# Substitutions in a nanobody against a sigma-70 region 2 protein

The target is an RNA polymerase sigma-70 region 2 domain-containing protein from a Verrucomicrobiota bacterium.

Target sequence: MDNHEQFTRRWTEAQPIVAGYINAVVADFQEAEDLLQNVAVILLRKFPEYDAQRPFVAWAIGIAKREVLMARRHHARNFLCYPTIAMDNKNVIDNRGHR

Starting nanobody, numbered sequentially along the chain: QVQLQESGGGLVQAGGSLRLSCTVSGRTSDVRTMGWFRQAAGKGREFVAAMSWILDSTYHTDSVKGRFTISKDSAKNTMYLQMNSLKPEDTAVYYCAHRFYVRISTNPEYYSNWGQGTQVTVSS

Every structure described here, and every gain, loss or lack of change, is a computational estimate rather than a measurement.

## 1. D30K and F100N

With D30K in CDR1 and F100N in CDR3, predicted affinity decreases sharply from the starting design. Binder F100 originally rests against target M70, A71 and H74, while binder D30 only grazes M70. The mutant cannot be placed reliably on the target. A small, polar asparagine plausibly suits that largely nonpolar patch poorly, although the charge reversal may also contribute. The starting design remains the running best.

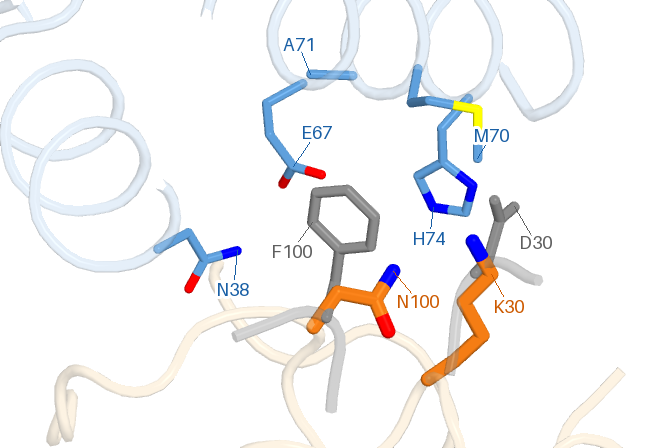
F100N and D30K, with old side chains in gray, new ones in orange, and target N38, E67, M70, A71 and H74 in blue. These views use one predicted model apiece and draw its polar contacts as dashes; a bond that most other predictions lack is treated as absent in the text.

## 2. R27F and D30Q

The CDR1 substitutions R27F and D30Q leave predicted affinity about the same. Binder R27 sits near target R73 and R77, which share its positive charge. Phenylalanine removes that potential repulsion, but in the shifted pose it only skims R77, and binder Q30 hardly reaches target H74. Neither substitution is kept.

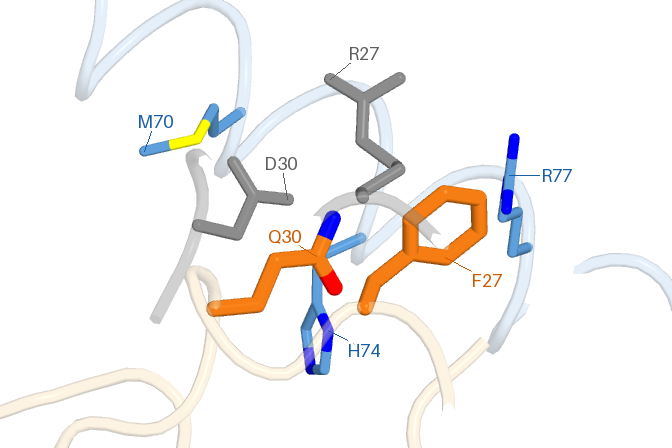
D30Q and R27F with target M70, H74 and R77.

## 3. L55F and F100N

Pairing L55F in CDR2 with F100N makes the modelled interaction much weaker. Binder L55 normally lies against target V41, but this mutant has no dependable pose to compare. Both mutants carrying F100N lose heavily, which points to a need for a hydrophobic side chain at binder position 100 without isolating it.

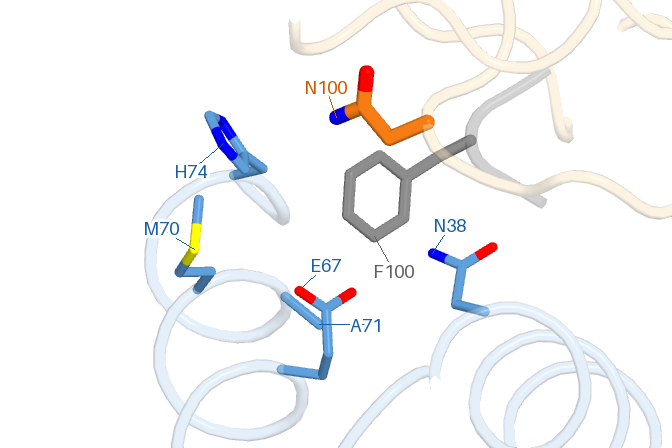
F100N with target N38, E67, M70, A71 and H74.

## 4. Y110R

Predicted affinity increases with Y110R in CDR3. The tyrosine has no lasting target contact, whereas arginine forms a salt bridge with target D28 and lies along target Q30, hydrogen bonding to it. A long, positive side chain appears to suit this acidic, polar area.

Nearby, binder R103 settles against target D34, binder S112 meets target H74, and binder N113 hydrogen bonds to target N78, although binder I54 leaves target V41. This mutant becomes the running best.

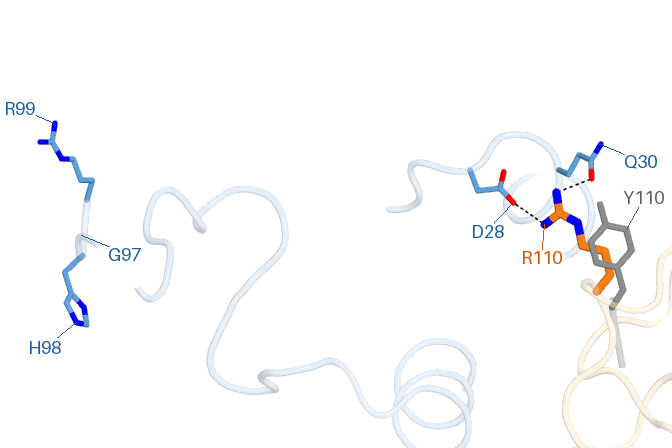
Y110R with nearby target residues, including D28 and Q30.

## 5. I54R and Y101H

I54R in CDR2 and Y101H in CDR3 together bring a large decrease in predicted affinity. Where isoleucine leans on target R45, the mutant puts one positive charge beside another. Binder H101 retains the tyrosine's contacts with target E31, D34 and L35, including the E31 hydrogen bond, but loses the bond to target H75. The pose also moves. Repulsion, the smaller ring or both could be responsible, and the pair is dropped.

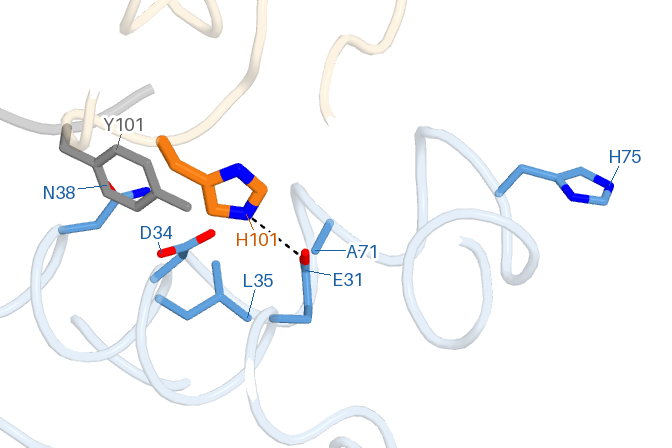
Y101H with target E31, D34, L35, N38, A71 and H75.

## 6. N113L

The modelled interaction gets weaker with N113L in CDR3. Asparagine hydrogen bonds to target N78, while leucine, with no polar side-chain group, finds no stable partner. The binder shifts, and its R103 no longer fits closely against target D34. The lost hydrogen bond is a likely cause, and N113 stays.

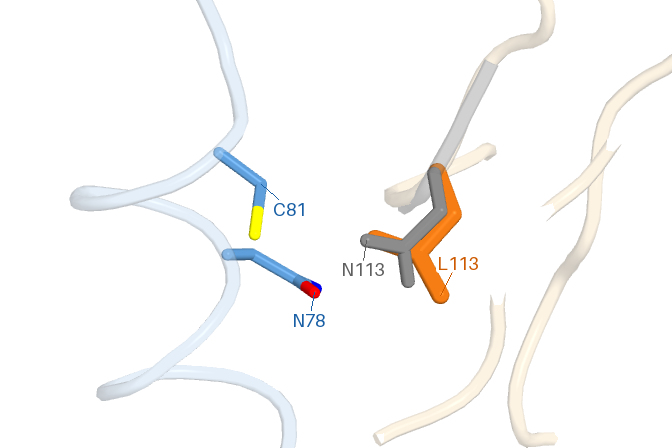
N113L near target N78 and C81, with the old binder superimposed on the new pose.

## 7. L55F and R110Y

When L55F accompanies the reversion R110Y, predicted affinity decreases greatly. Phenylalanine touches target V41 just as leucine does. Binder Y110 still lies against target Q30, but the hydrogen bond to it and the salt bridge with target D28 disappear. This agrees with mutant 4, although the bulkier residue at binder position 55 may add to the loss. The running best keeps L55 and R110.

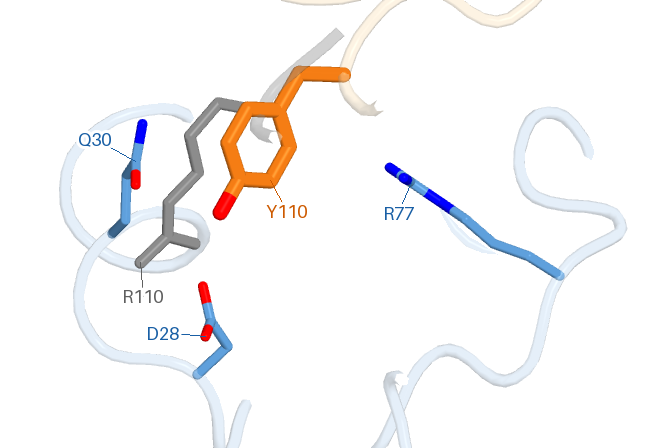
R110Y with target D28, Q30 and R77.

## 8. I54M and F100I

I54M and F100I make the modelled interaction stronger. In the running best, binder I54 contacts only target R45. The longer, flexible methionine spreads across V41, I42 and R45, with a backbone hydrogen bond to R45. Binder I100 preserves the phenylalanine's contacts with target M70, A71 and H74 and its backbone hydrogen bond to target N38, so these need no aromatic ring.

As the pose adjusts, binder D30 gains a salt bridge with target R73, binder R27 moves away from target R77, and binder Y101 loses its bond to target H75, which therefore seems dispensable. Better hydrophobic coverage may explain the gain, but neither substitution can take the credit alone. Both enter the running best.

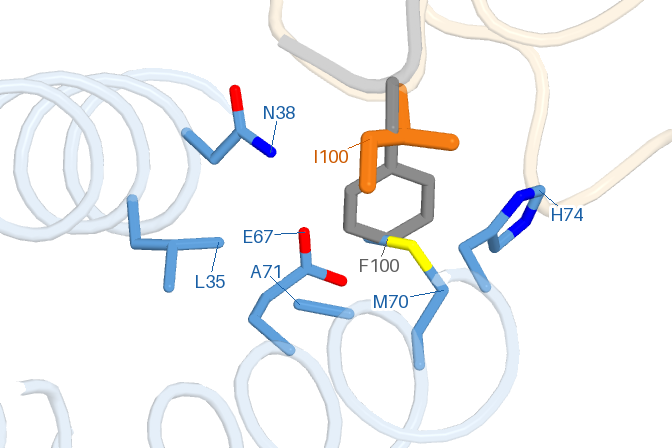
F100I with target L35, N38, E67, M70, A71 and H74.

## 9. R27W and Y101P

For R27W with Y101P, predicted affinity decreases steeply. Tryptophan reaches target M70 and H74 in an altered pose. Proline, however, retains only target D34, giving up the tyrosine's contacts with E31 and L35, and binder V102 loses its close fit against target N38. Removing the ring and constraining the loop backbone probably outweigh anything the tryptophan adds.

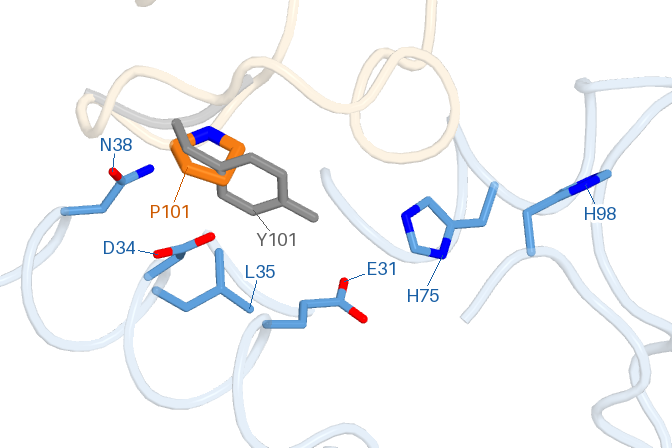
Y101P with target residues including E31, D34, L35 and N38.

## 10. S57T

S57T in CDR2 leaves the modelled interaction essentially unchanged. Neither serine nor threonine makes a persistent target contact, so the extra methyl group apparently has nothing to act on. The running best retains S57.

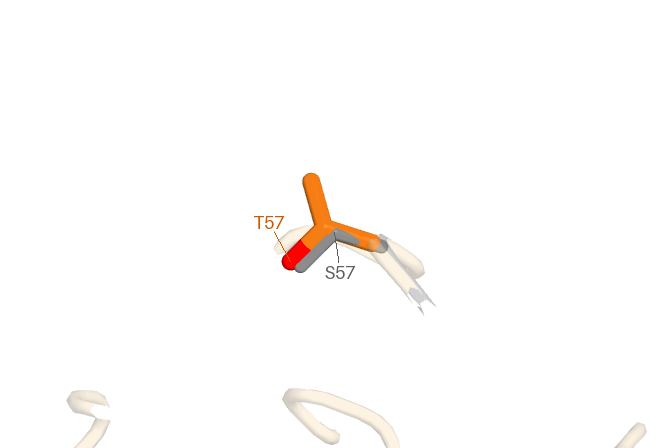
S57T, with no target residue near enough to be drawn.

## 11. R27D

Predicted affinity holds steady with R27D. The substitution removes a positive charge beside target R73, but also the arginine's close contact with it, and the short aspartate only brushes target R77. Binder S112 gains a hydrogen bond to target H74 as binder D30 loses its own. As in mutant 2, relieving an apparent charge conflict brings no net benefit, so R27 stays.

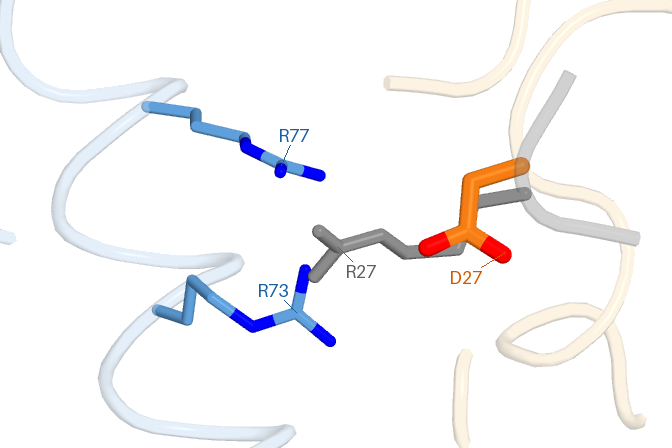
R27D with target R73 and R77.

## 12. I100L and Y101T

The modelled interaction becomes far weaker with I100L and Y101T. Leucine keeps the backbone bond to target N38 and the contacts with M70 and H74, but loses A71. Threonine touches target D34 and N38 in the shifted pose, leaving E31 and L35 behind. Its hydroxyl seems a poor stand-in without the reach of a tyrosine ring, though either substitution may carry part of the cost.

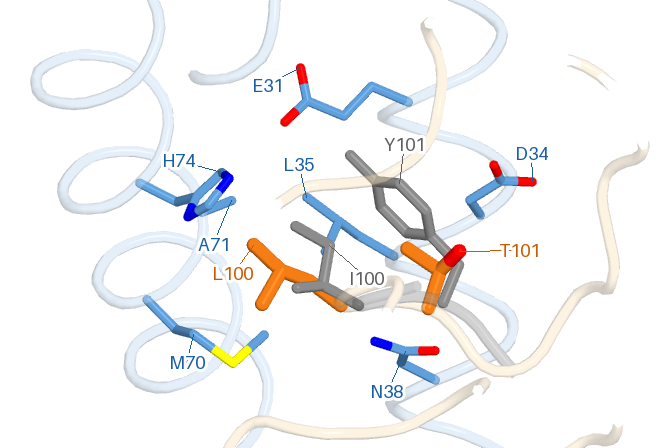
I100L and Y101T with target E31, D34, L35, N38, M70, A71 and H74.

## 13. D30G and Y101R

Combining D30G with Y101R greatly decreases predicted affinity. In the running best, binder D30 touches target M70, forms a salt bridge with R73 and hydrogen bonds to H74; glycine has no side chain to offer. Arginine might look suited to target E31 and D34, but it lacks the tyrosine's broad ring. No trustworthy pose emerges, so contacts cannot show which change matters more.

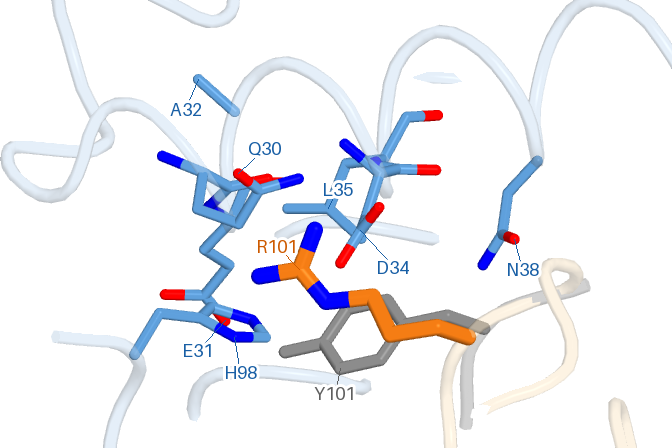
Y101R overlaid on the earlier design's pose, near target residues including E31, D34, L35 and N38.

## 14. I100F and Y101N

With I100F and Y101N, the modelled interaction is much weaker. The binder repositions, and the restored phenylalanine meets target M70 and H74 but misses A71. Asparagine contacts only target D34, losing E31 and L35. Earlier running bests accommodate F100, so suspicion falls mainly on the loss of Y101, although the reversion may cost something too.

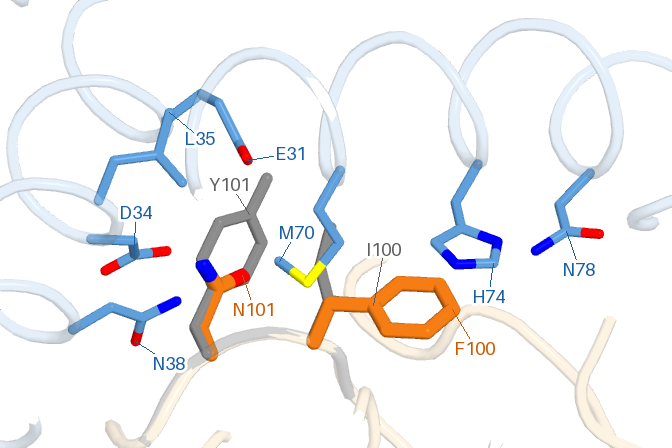
Y101N and I100F near target E31, D34, L35, M70 and H74, with the old binder superimposed on the new pose.

## 15. M34V and R99S

The binder substitutions M34V in CDR1 and R99S in CDR3 increase predicted affinity. Binder position 34 has no sustained target contact before or after, and serine gives up the salt bridge between binder R99 and target D34. In the new pose, binder R110 pairs with that aspartate instead. Binder Q1 also hydrogen bonds to target R77 and binder R32 meets target M70, while binder V102 leaves target Q37.

Since neither new side chain engages the target, the benefit is probably indirect, perhaps through loop positioning, and cannot be assigned to either one. Both join the running best.

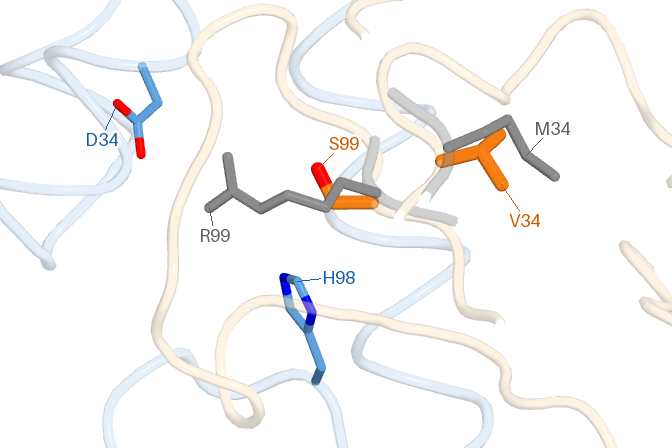
Binder R99S and M34V with target D34 and H98.

## 16. R103K

R103K in CDR3 has little effect on predicted affinity. Arginine forms a salt bridge with target D34, whereas lysine makes only glancing contact with target Q30, D34 and Q37. The retained positive charge, or binder R110's pairing with the same aspartate, may cushion the loss. R103 is kept.

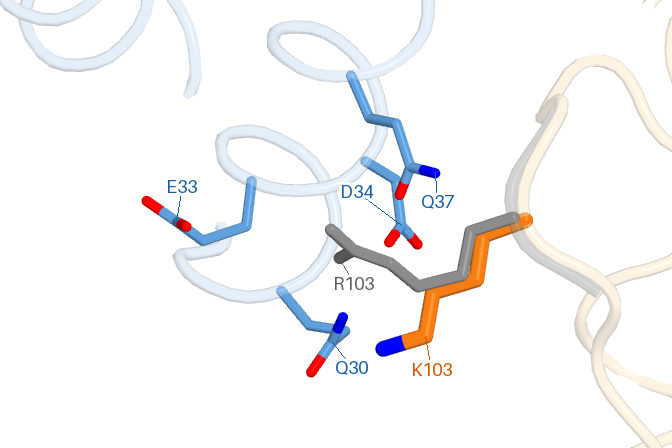
R103K with target Q30, E33, D34 and Q37.

## 17. I100Y

On its own, I100Y weakens the modelled interaction. Tyrosine maintains the backbone bond to target N38 and contact with M70 and H74, but loses A71. The pose shifts, loosening binder D30 from target H74 and binder R32 from target M70. The larger, hydroxyl-bearing ring seems to fit this patch less well than isoleucine, which stays.

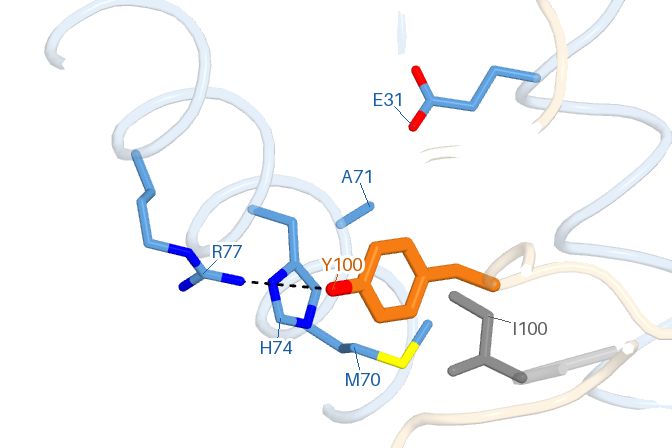
I100Y with target E31, M70, A71, H74 and R77.

## 18. R110P

After R110P, predicted affinity is about level with the running best. Proline gives up the salt bridge with target D34 and finds no replacement. The binder moves, its S112 gaining a hydrogen bond to target H74 while its Q1 and D30 lose theirs to the target. These contacts do not readily explain the neutral result. The advantage of arginine in mutant 4 may depend on the surrounding sequence and pose, or partly reflect removing tyrosine. R110 remains.

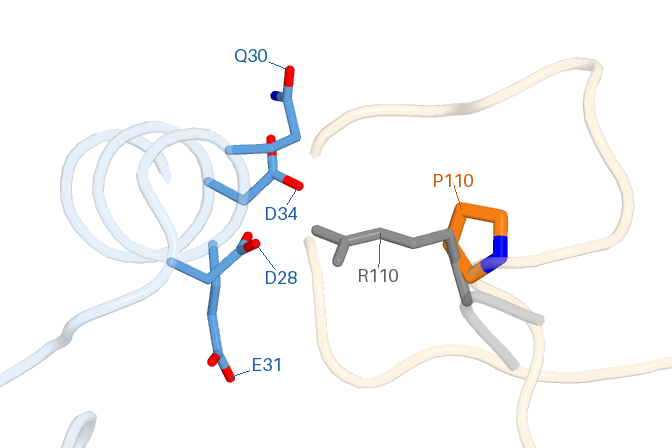
R110P with target D28, Q30, E31 and D34.

## 19. M54I and V102W

Predicted affinity decreases when M54I is combined with V102W in CDR3. Isoleucine still touches target R45 but loses V41, I42 and the backbone hydrogen bond. Tryptophan has the same partners as valine, target N38 and V41, despite its bulk. The result fits a preference for methionine at binder position 54, though a cost from tryptophan cannot be excluded. Neither substitution is adopted.

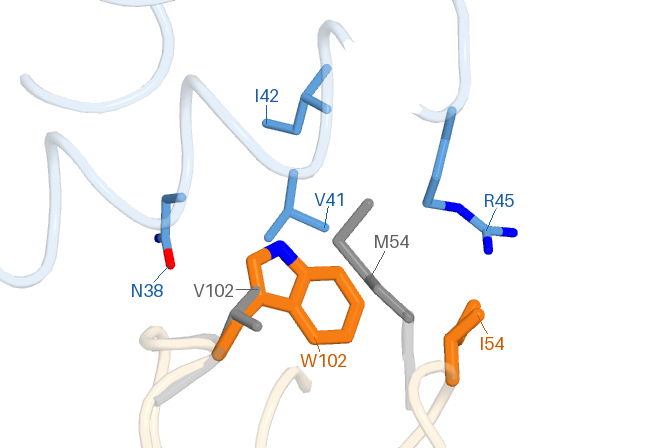
V102W and M54I with target N38, V41, I42 and R45.

## What the target favors

The best design overall is mutant 15, carrying M34V, I54M, R99S, F100I and Y110R. Its predicted affinity is far higher than that of the starting design, and its interface is modelled with confidence.

Final sequence: QVQLQESGGGLVQAGGSLRLSCTVSGRTSDVRTVGWFRQAAGKGREFVAAMSWMLDSTYHTDSVKGRFTISKDSAKNTMYLQMNSLKPEDTAVYYCAHSIYVRISTNPERYSNWGQGTQVTVSS

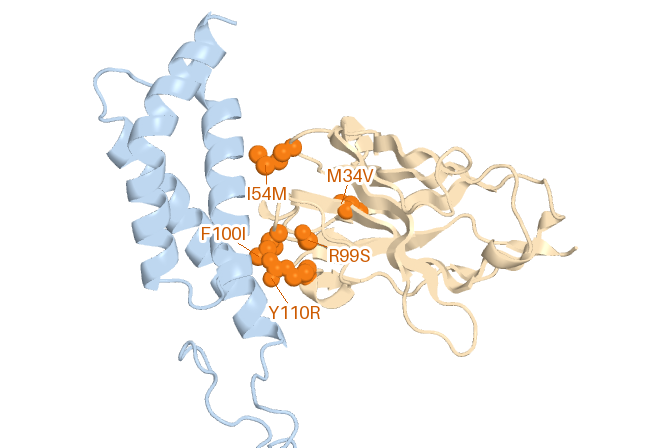
The whole final complex, with the target in pale blue, the binder in pale orange and side chains that differ from the start as orange spheres.

The predictions favor an interface centered on binder positions 100 to 102, with backbone hydrogen bonds to target N38. Position 100 suits a hydrophobic side chain, such as isoleucine, that reaches target A71 as well as M70 and H74. Position 101 appears to need tyrosine, lying across target E31, D34 and L35 and hydrogen bonding to E31. Every mutant replacing it has much lower predicted affinity, although each also carries another substitution. Valine suffices at 102.

Around this core, the predictions favor methionine at binder position 54, covering target V41, I42 and R45, asparagine at 113, and binder V34 with S99 as a pair. Binder R103 and R110 complement target D34, though the final design tolerates either R103K or R110P. The changes tried at binder positions 27 and 57 offer no gain.

The predictions argue directly against tyrosine at binder position 100 and leucine at 113. From paired substitutions, they also suggest avoiding asparagine at 100, a positive charge at 54 beside target R45, and the loss of binder Y101.